The target is ribonuclease III from a fungus of the family Phaeosphaeriaceae, possibly just one domain of this enzyme, which cuts double-stranded RNA. The site is a patch of helices and loops where basic side chains lie among small and hydrophobic ones.

Target sequence: MATQTIYINEAQFSACEAIINYTFTDKLLLLQALNATSLPISYAGKTHAFQKNDALAVLGDTRMDAVLCRWWWDMTSPRVKAHWTKMRLDKCGNSALVELGRELGLDKCVISNPGTTTVSDKMLATAVEAVLGAVYLDGEEGVLEGVLRGLGFGEHGYL

Starting design, an 86-residue minibinder: NDDDRPLTPQERATLQVIREKLLGGEKIAKAGIAATEAAEKAVKAAGPTPTNIAILEMLEDILDALLKLLEALINTRFDVEHRLSN

This is the structural model for those sequences.
Amino acid sequence: MATQTIYINEAQFSACEAIINYTFTDKLLLLQALNATSLPISYAGKTHAFQKNDALAVLGDTRMDAVLCRWWWDMTSPRVKAHWTKMRLDKCGNSALVELGRELGLDKCVISNPGTTTVSDKMLATAVEAVLGAVYLDGEEGVLEGVLRGLGFGEHGYL
Amino acid sequence: NDDDRPLTPQERATLQVIREKLLGGEKIAKAGIAATEAAEKAVKAAGPTPTNIAILEMLEDILDALLKLLEALINTRFDVEHRLSN
């Protein structure tokens, strides 16, 4: 049984980079972050066997929390634990990430199996987190903070 | 692997029931959050007596727990919906 190969071109990366207003130095980081498949990926004349984006999503989730938690620490007085929990859920929770991702068109950037007709909410939330994890790896925390601000993560009425 | 295999009819029916129960739980959790927030407003409006401060702290702990419960329910529902989309 022949294994399919997914072919990726620069247009898919350019769309994601435009949405988040960040241009990756290492495009392979973005490729891995968008990957929701176990299939080989052909890019720039090379075939890659990447794992799914789950690990990058773990990194993105934790680094997003760190950035927003510092904003909460600096902007909130008195500091109430439940207010942090609500901010985090409202901005970094999977429902919020899906809403953002579909509104901005990030769902169209996800690399999915050929039979997939619709990117699931789980796939999209994971990809958003993974992209932000890749931003962190490519540009470090200051770059990630700027990307998060540009995406509206600093806009929360609860304080 | 097992996450990519087609669901049997029995498995699909079971996951649909679980999805409906999770949605019901999310609705209940959201109602609890709204009720807790309303109680917080009422206690704050009553003034900062020592009793009211203690009640407010208890309400904030309840709110924190309900928000974490809601998130867990949502995340589980996302997993179920993803499996059903196979």

None of these binders has been made or assayed, and all structures and outcomes are computed.

At the outset, the binder's second helix runs from target V80 and A82, past T85 and L89, to N94 and M123. Binder D64, E71 and D79 form salt bridges with target K81, R88 and K122, respectively. Swap positions always refer to the binder.

The first step swaps L to R at position 67 and F to S at position 78. L67 rests against target T85 and K86, and F78 against target N94, V98, D121 and K122. The variant ranks far worse, with no reliable binding pose. Arginine may be repelled by K86, while serine gives up most of a hydrophobic side chain.

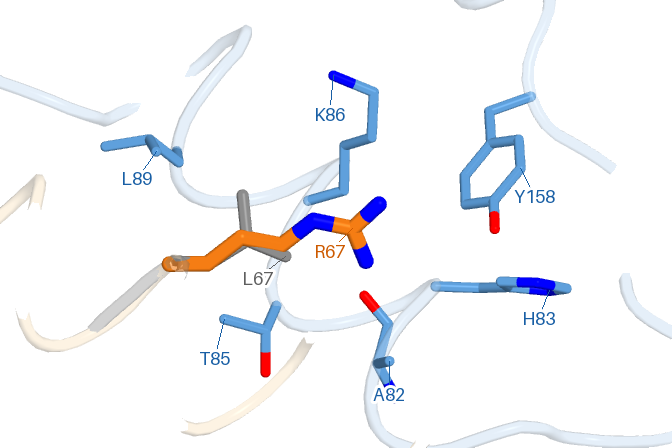
L to R at position 67, overlaid on the earlier pose near target T85, K86 and L89, with the old side chain gray, the new one orange and target residues blue. Throughout, dashed lines are the polar contacts of just the one model drawn; the text follows the consensus of the predictions, so the two can differ.

Step two tries D to Q at position 61, D to Y at position 64 and D to W at position 79. D61 grazes target K81; D64 pairs with K81, touches A82 and hydrogen-bonds to T85; D79 pairs with K122. The ranking is about unchanged, and the start remains the running best. Y64 lies against K81, A82 and T85, W79 skims K122, and Q61 has no lasting contact. Binder I33 and E37 now reach target K86, with E37 also bonding to Y158, which may offset the lost salt bridges.

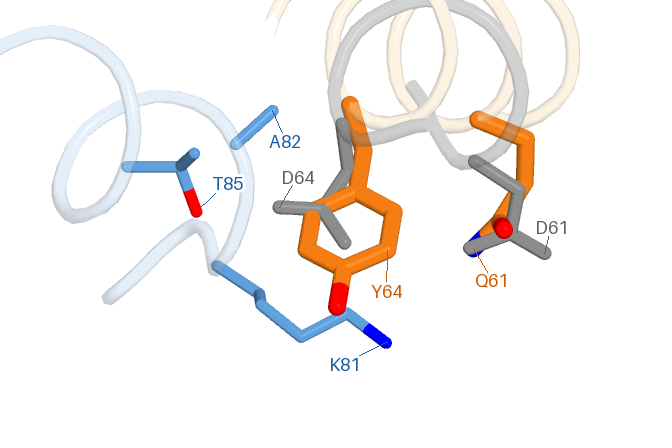
D to Y at position 64 and D to Q at position 61, with target K81, A82 and T85.

Next come E to W at position 71, N to T at position 75 and, again, F to S at position 78. E71 pairs with target R88 and touches L89, N75 hydrogen-bonds to N94, and F78 covers the patch around V98. The calculation strongly disfavors this set and cannot place the binder with confidence. Disturbing a salt bridge, a hydrogen bond and hydrophobic packing together probably costs too much.

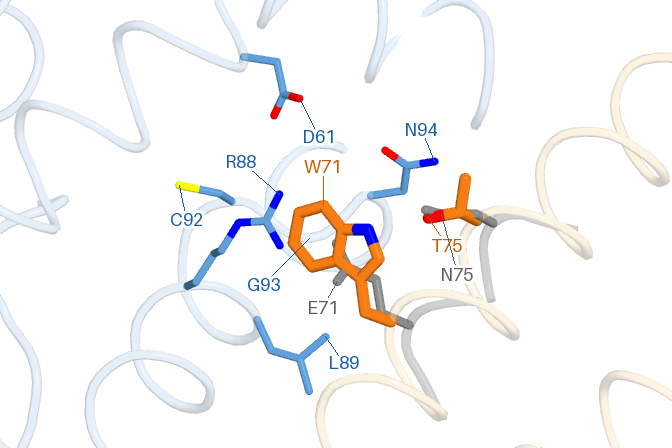
E to W at position 71 and N to T at position 75, near target R88, L89 and N94.

Step four swaps L to Y at position 67, E to F at position 71 and F to W at position 78, along the contacts with target T85, R88 and N94. It is far inferior by the score, and no dependable pose emerges. The larger rings may hold the helix off the surface, and R88 has no acidic partner at 71.

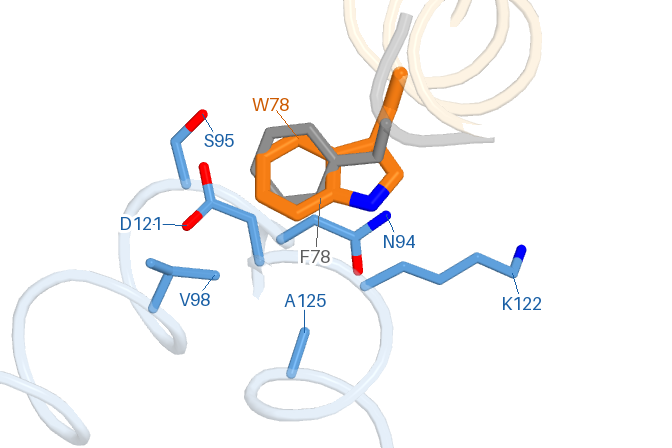
F to W at position 78, with target N94, V98, D121 and K122.

At the same positions, step five tries L to A at position 67, E to D at position 71 and F to L at position 78. The old residues meet target T85 and K86, R88 and L89, and the N94 patch. The trio is predicted to strengthen binding and becomes the running best. A67 touches only T85, D71 retains both the R88 salt bridge and L89, and L78 rests on N94 and D121. Binder D64 stops packing against K81, but on the first helix I33 meets target K86, and E37 pairs with K86 and hydrogen-bonds to Y158. Smaller side chains may let the binder seat better, though no single swap can be credited.

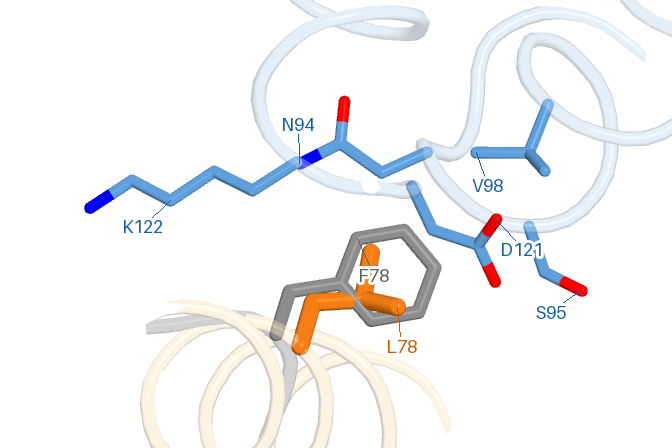
F to L at position 78, with target N94, S95, V98, D121 and K122.

Step six makes I to M at position 33, E to K at position 60, A to L at position 67 and L to M at position 78. The outgoing residues touch target K86, V80, T85 and the N94 and D121 pair, respectively. The result ranks far worse. Those contacts survive, L67 regains K86, and binder D61 and D64 gain contact with K81. However, binder E37 loses K86 and Y158, and binder E40 loses a hydrogen bond to target H83. Extra bulk near K86 may push the first helix away.

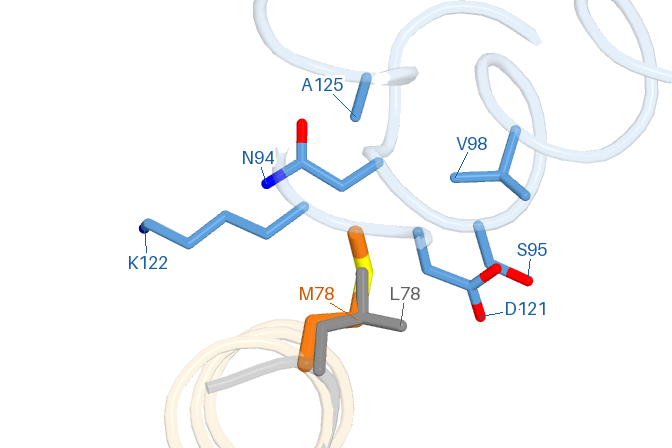
L to M at position 78, with target N94, V98, D121 and K122.

The seventh step swaps A to G at position 67, over target T85, and I to V at position 74, over target S95. The pair is heavily disfavored by the calculation, which yields no trustworthy pose. Each swap removes one carbon from a contact, and glycine also tends to destabilize helices, so trimming may have limits.

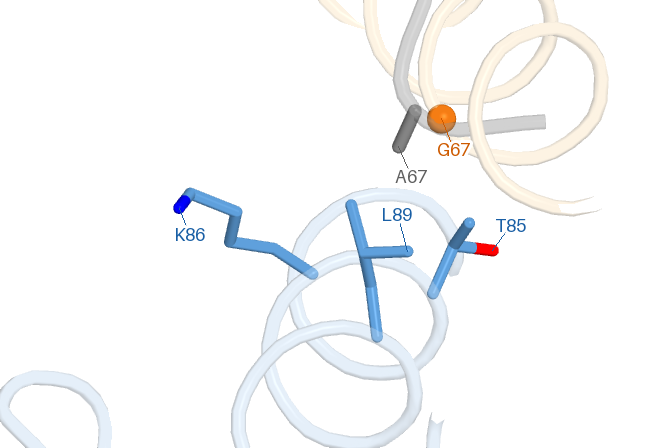
A to G at position 67, with target T85, K86 and L89.

Step eight combines L to F at position 63, L to V at position 70 and E to Y at position 81. L63 sits on target A82, L70 on L89, and E81 near the like-charged D121. By the score this is much inferior, and the pose is uncertain. Phenylalanine may crowd A82, or valine may fall short of L89.

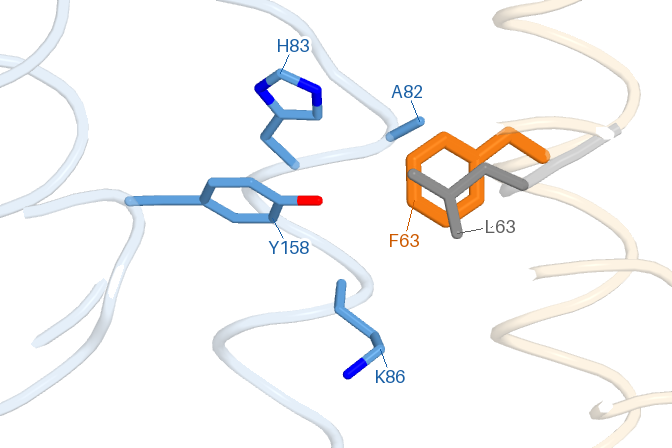
L to F at position 63, with target A82, H83, K86 and Y158.

Step nine tries E to Q at position 60, D to F at position 79 and E to L at position 81, whose acids lie by target V80, K122 and D121, respectively. Binding is predicted to weaken. Q60 stays on V80, F79 only brushes K122, and L81 has no stable partner. Losing the K122 salt bridge may outweigh the relief of repulsion, although step two absorbed that loss amid other changes.

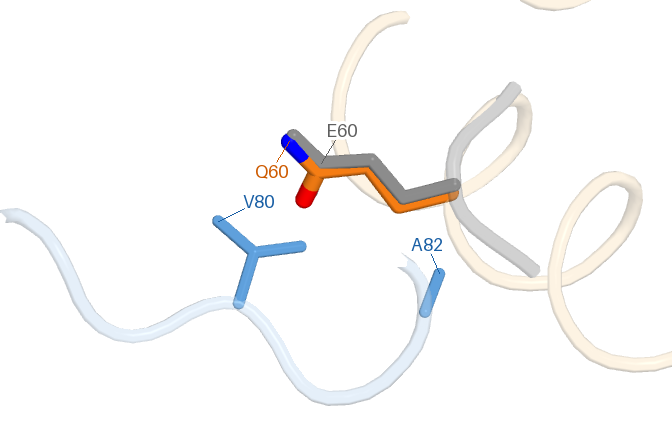
E to Q at position 60, with target V80 and A82.

The tenth step swaps D to A at position 71, the partner of target R88 and L89, and E to K at position 81, beside target D121. This variant ranks worse. K81 of the binder forms a salt bridge with D121, but A71 loses R88 and hardly reaches L89. The central charge pair seems to matter more than one near the helix end.

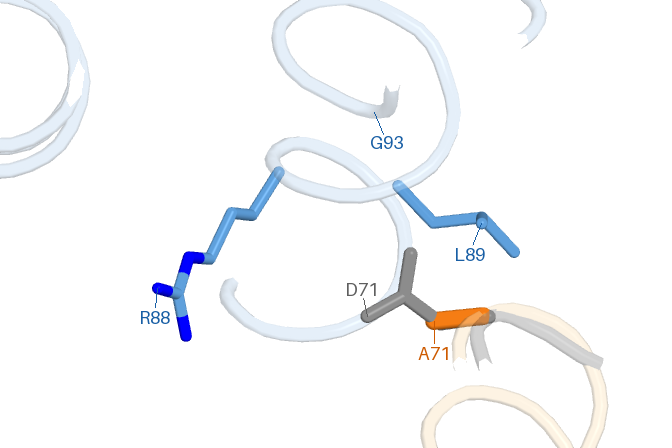
D to A at position 71, with target R88, L89 and G93.

Step eleven brings I to T at position 33, L to H at position 63 and D to E at position 79, which face target K86, A82 and K122. Predicted binding is much weaker, and the pose shifts. H63 touches A82 and T85, and E79 keeps the salt bridge. T33 loses K86, and binder E37 and E40 lose their partners. As in step six, a poor result accompanies loosening of the first helix, perhaps because polar residues have replaced hydrophobic ones.

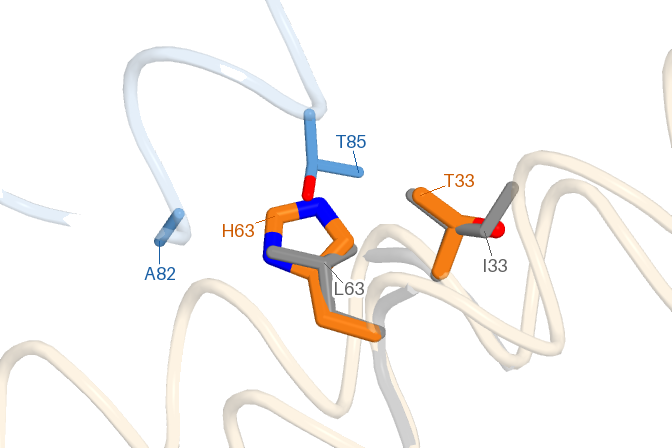
L to H at position 63 and I to T at position 33, near target A82 and T85, with the old binder overlaid on the new pose.

Step twelve swaps M to Q at position 58, which has no consistent target contact, and E to Y at position 60, which lies on target V80. The calculation favors the pair, and it becomes the running best. Q58 stays clear of the target, while Y60 rests on V80. An aromatic ring plausibly covers valine better than the E, K or Q seen here, though Q58 may contribute.

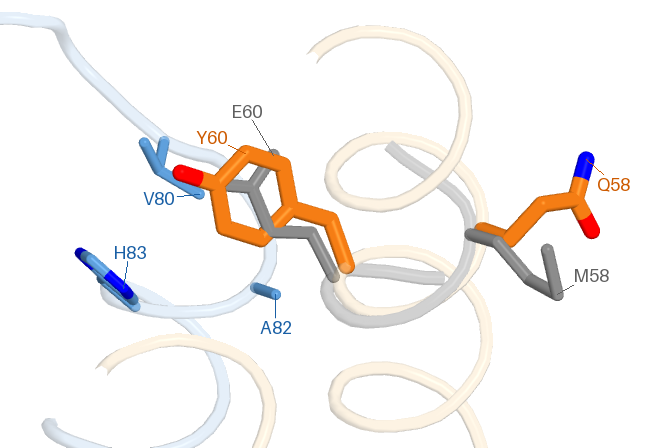
E to Y at position 60 and M to Q at position 58, with target V80, A82 and H83.

Step thirteen tries Q to E at position 10 and T to I at position 14, both in the first helix, with N to Q at position 86 in the tail. None holds a contact with the target. The variant is roughly level by the score and is not kept. The new residues also stay off the interface.

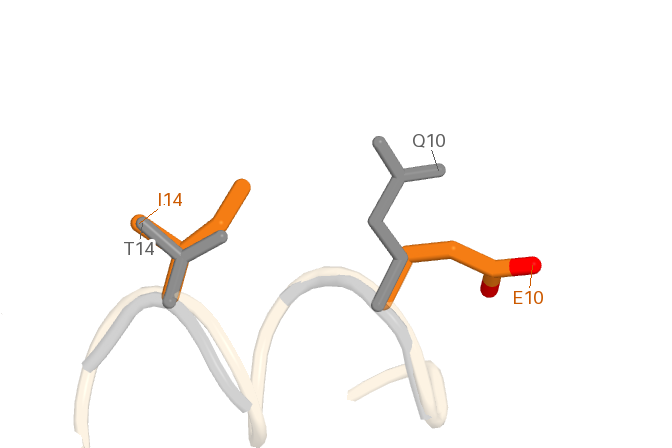
Q to E at position 10 and T to I at position 14, with no target residue close enough to draw.

Step fourteen repeats only T to I at position 14 and N to Q at position 86, both away from the target. Its rank hardly moves, and the running best stands. Neither swap creates a contact, and omitting E10 makes little difference.

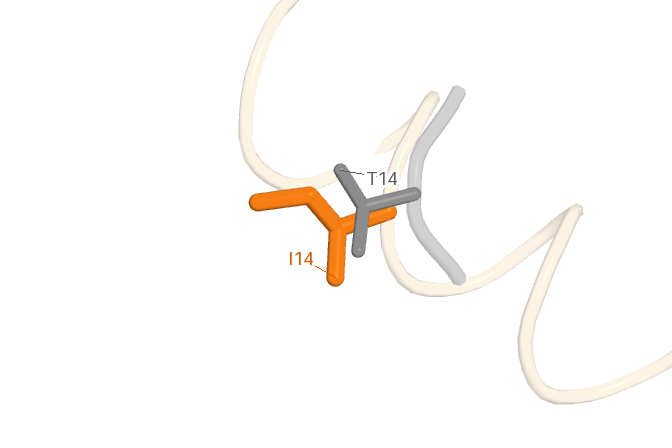
T to I at position 14, with no target residue in range.

Step fifteen combines Q to E at position 10, G to A at position 25, T to E at position 51 and N to Q at position 86, all without regular target contacts. It is superior by the score and is carried forward. No new residue engages the target, so contacts do not explain the gain. Alanine at 25 and an acid near the start of the second helix may stabilize the fold, but neither is tried alone.

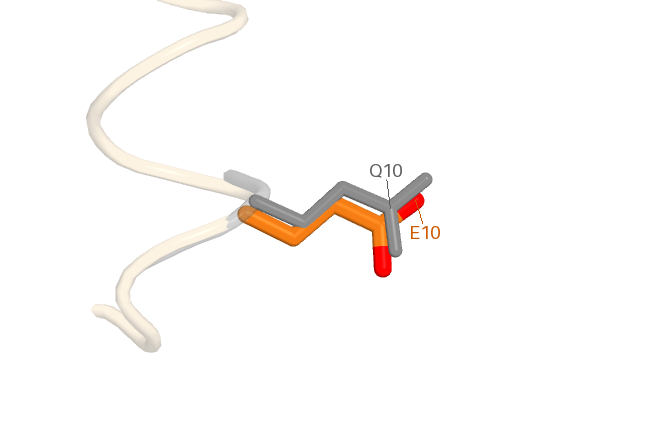
Q to E at position 10, with no target residue nearby to show.

This design, carrying the swaps of steps five, twelve and fifteen, is the overall best. It ranks far better than the start, and its interface is predicted with confidence.

Final design: NDDDRPLTPEERATLQVIREKLLGAEKIAKAGIAATEAAEKAVKAAGPTPENIAILEQLYDILDALAKLLDALINTRLDVEHRLSQ

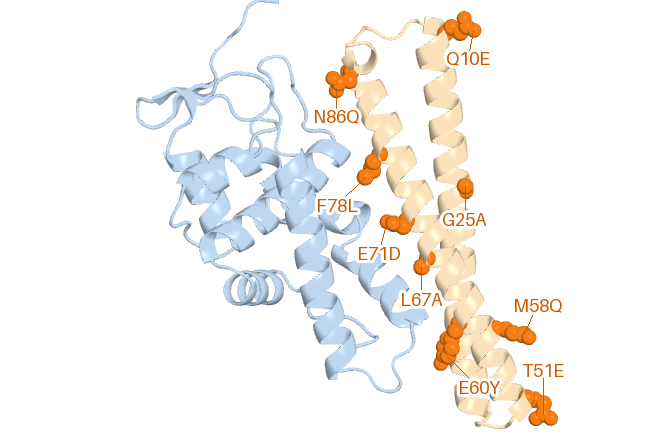
The whole final complex, with the target pale blue, the binder pale orange and side chains that differ from the start as orange spheres.

For this target, the predictions favor acids facing its basic residues: binder D71 at R88 and E37 at K86, with D64 at K81 and D79 at K122 apparently more replaceable. Between these they favor modest hydrophobic side chains: binder I33 on K86, L63 on A82, A67 on T85, L70 on L89, I74 on S95 and L78 by N94 and D121. An aromatic is accommodated at the edge, with Y60 on V80. Binder E40, N75 and H82 add hydrogen bonds to target H83, N94 and S120.

The predictions disfavor sets that put bulk or glycine at 67, rings at 63, serine or tryptophan at 78, or anything nonacidic at 71, and those that pull the first helix from target H83, K86 and Y158. Because these swaps come in groups, each preference is an inference.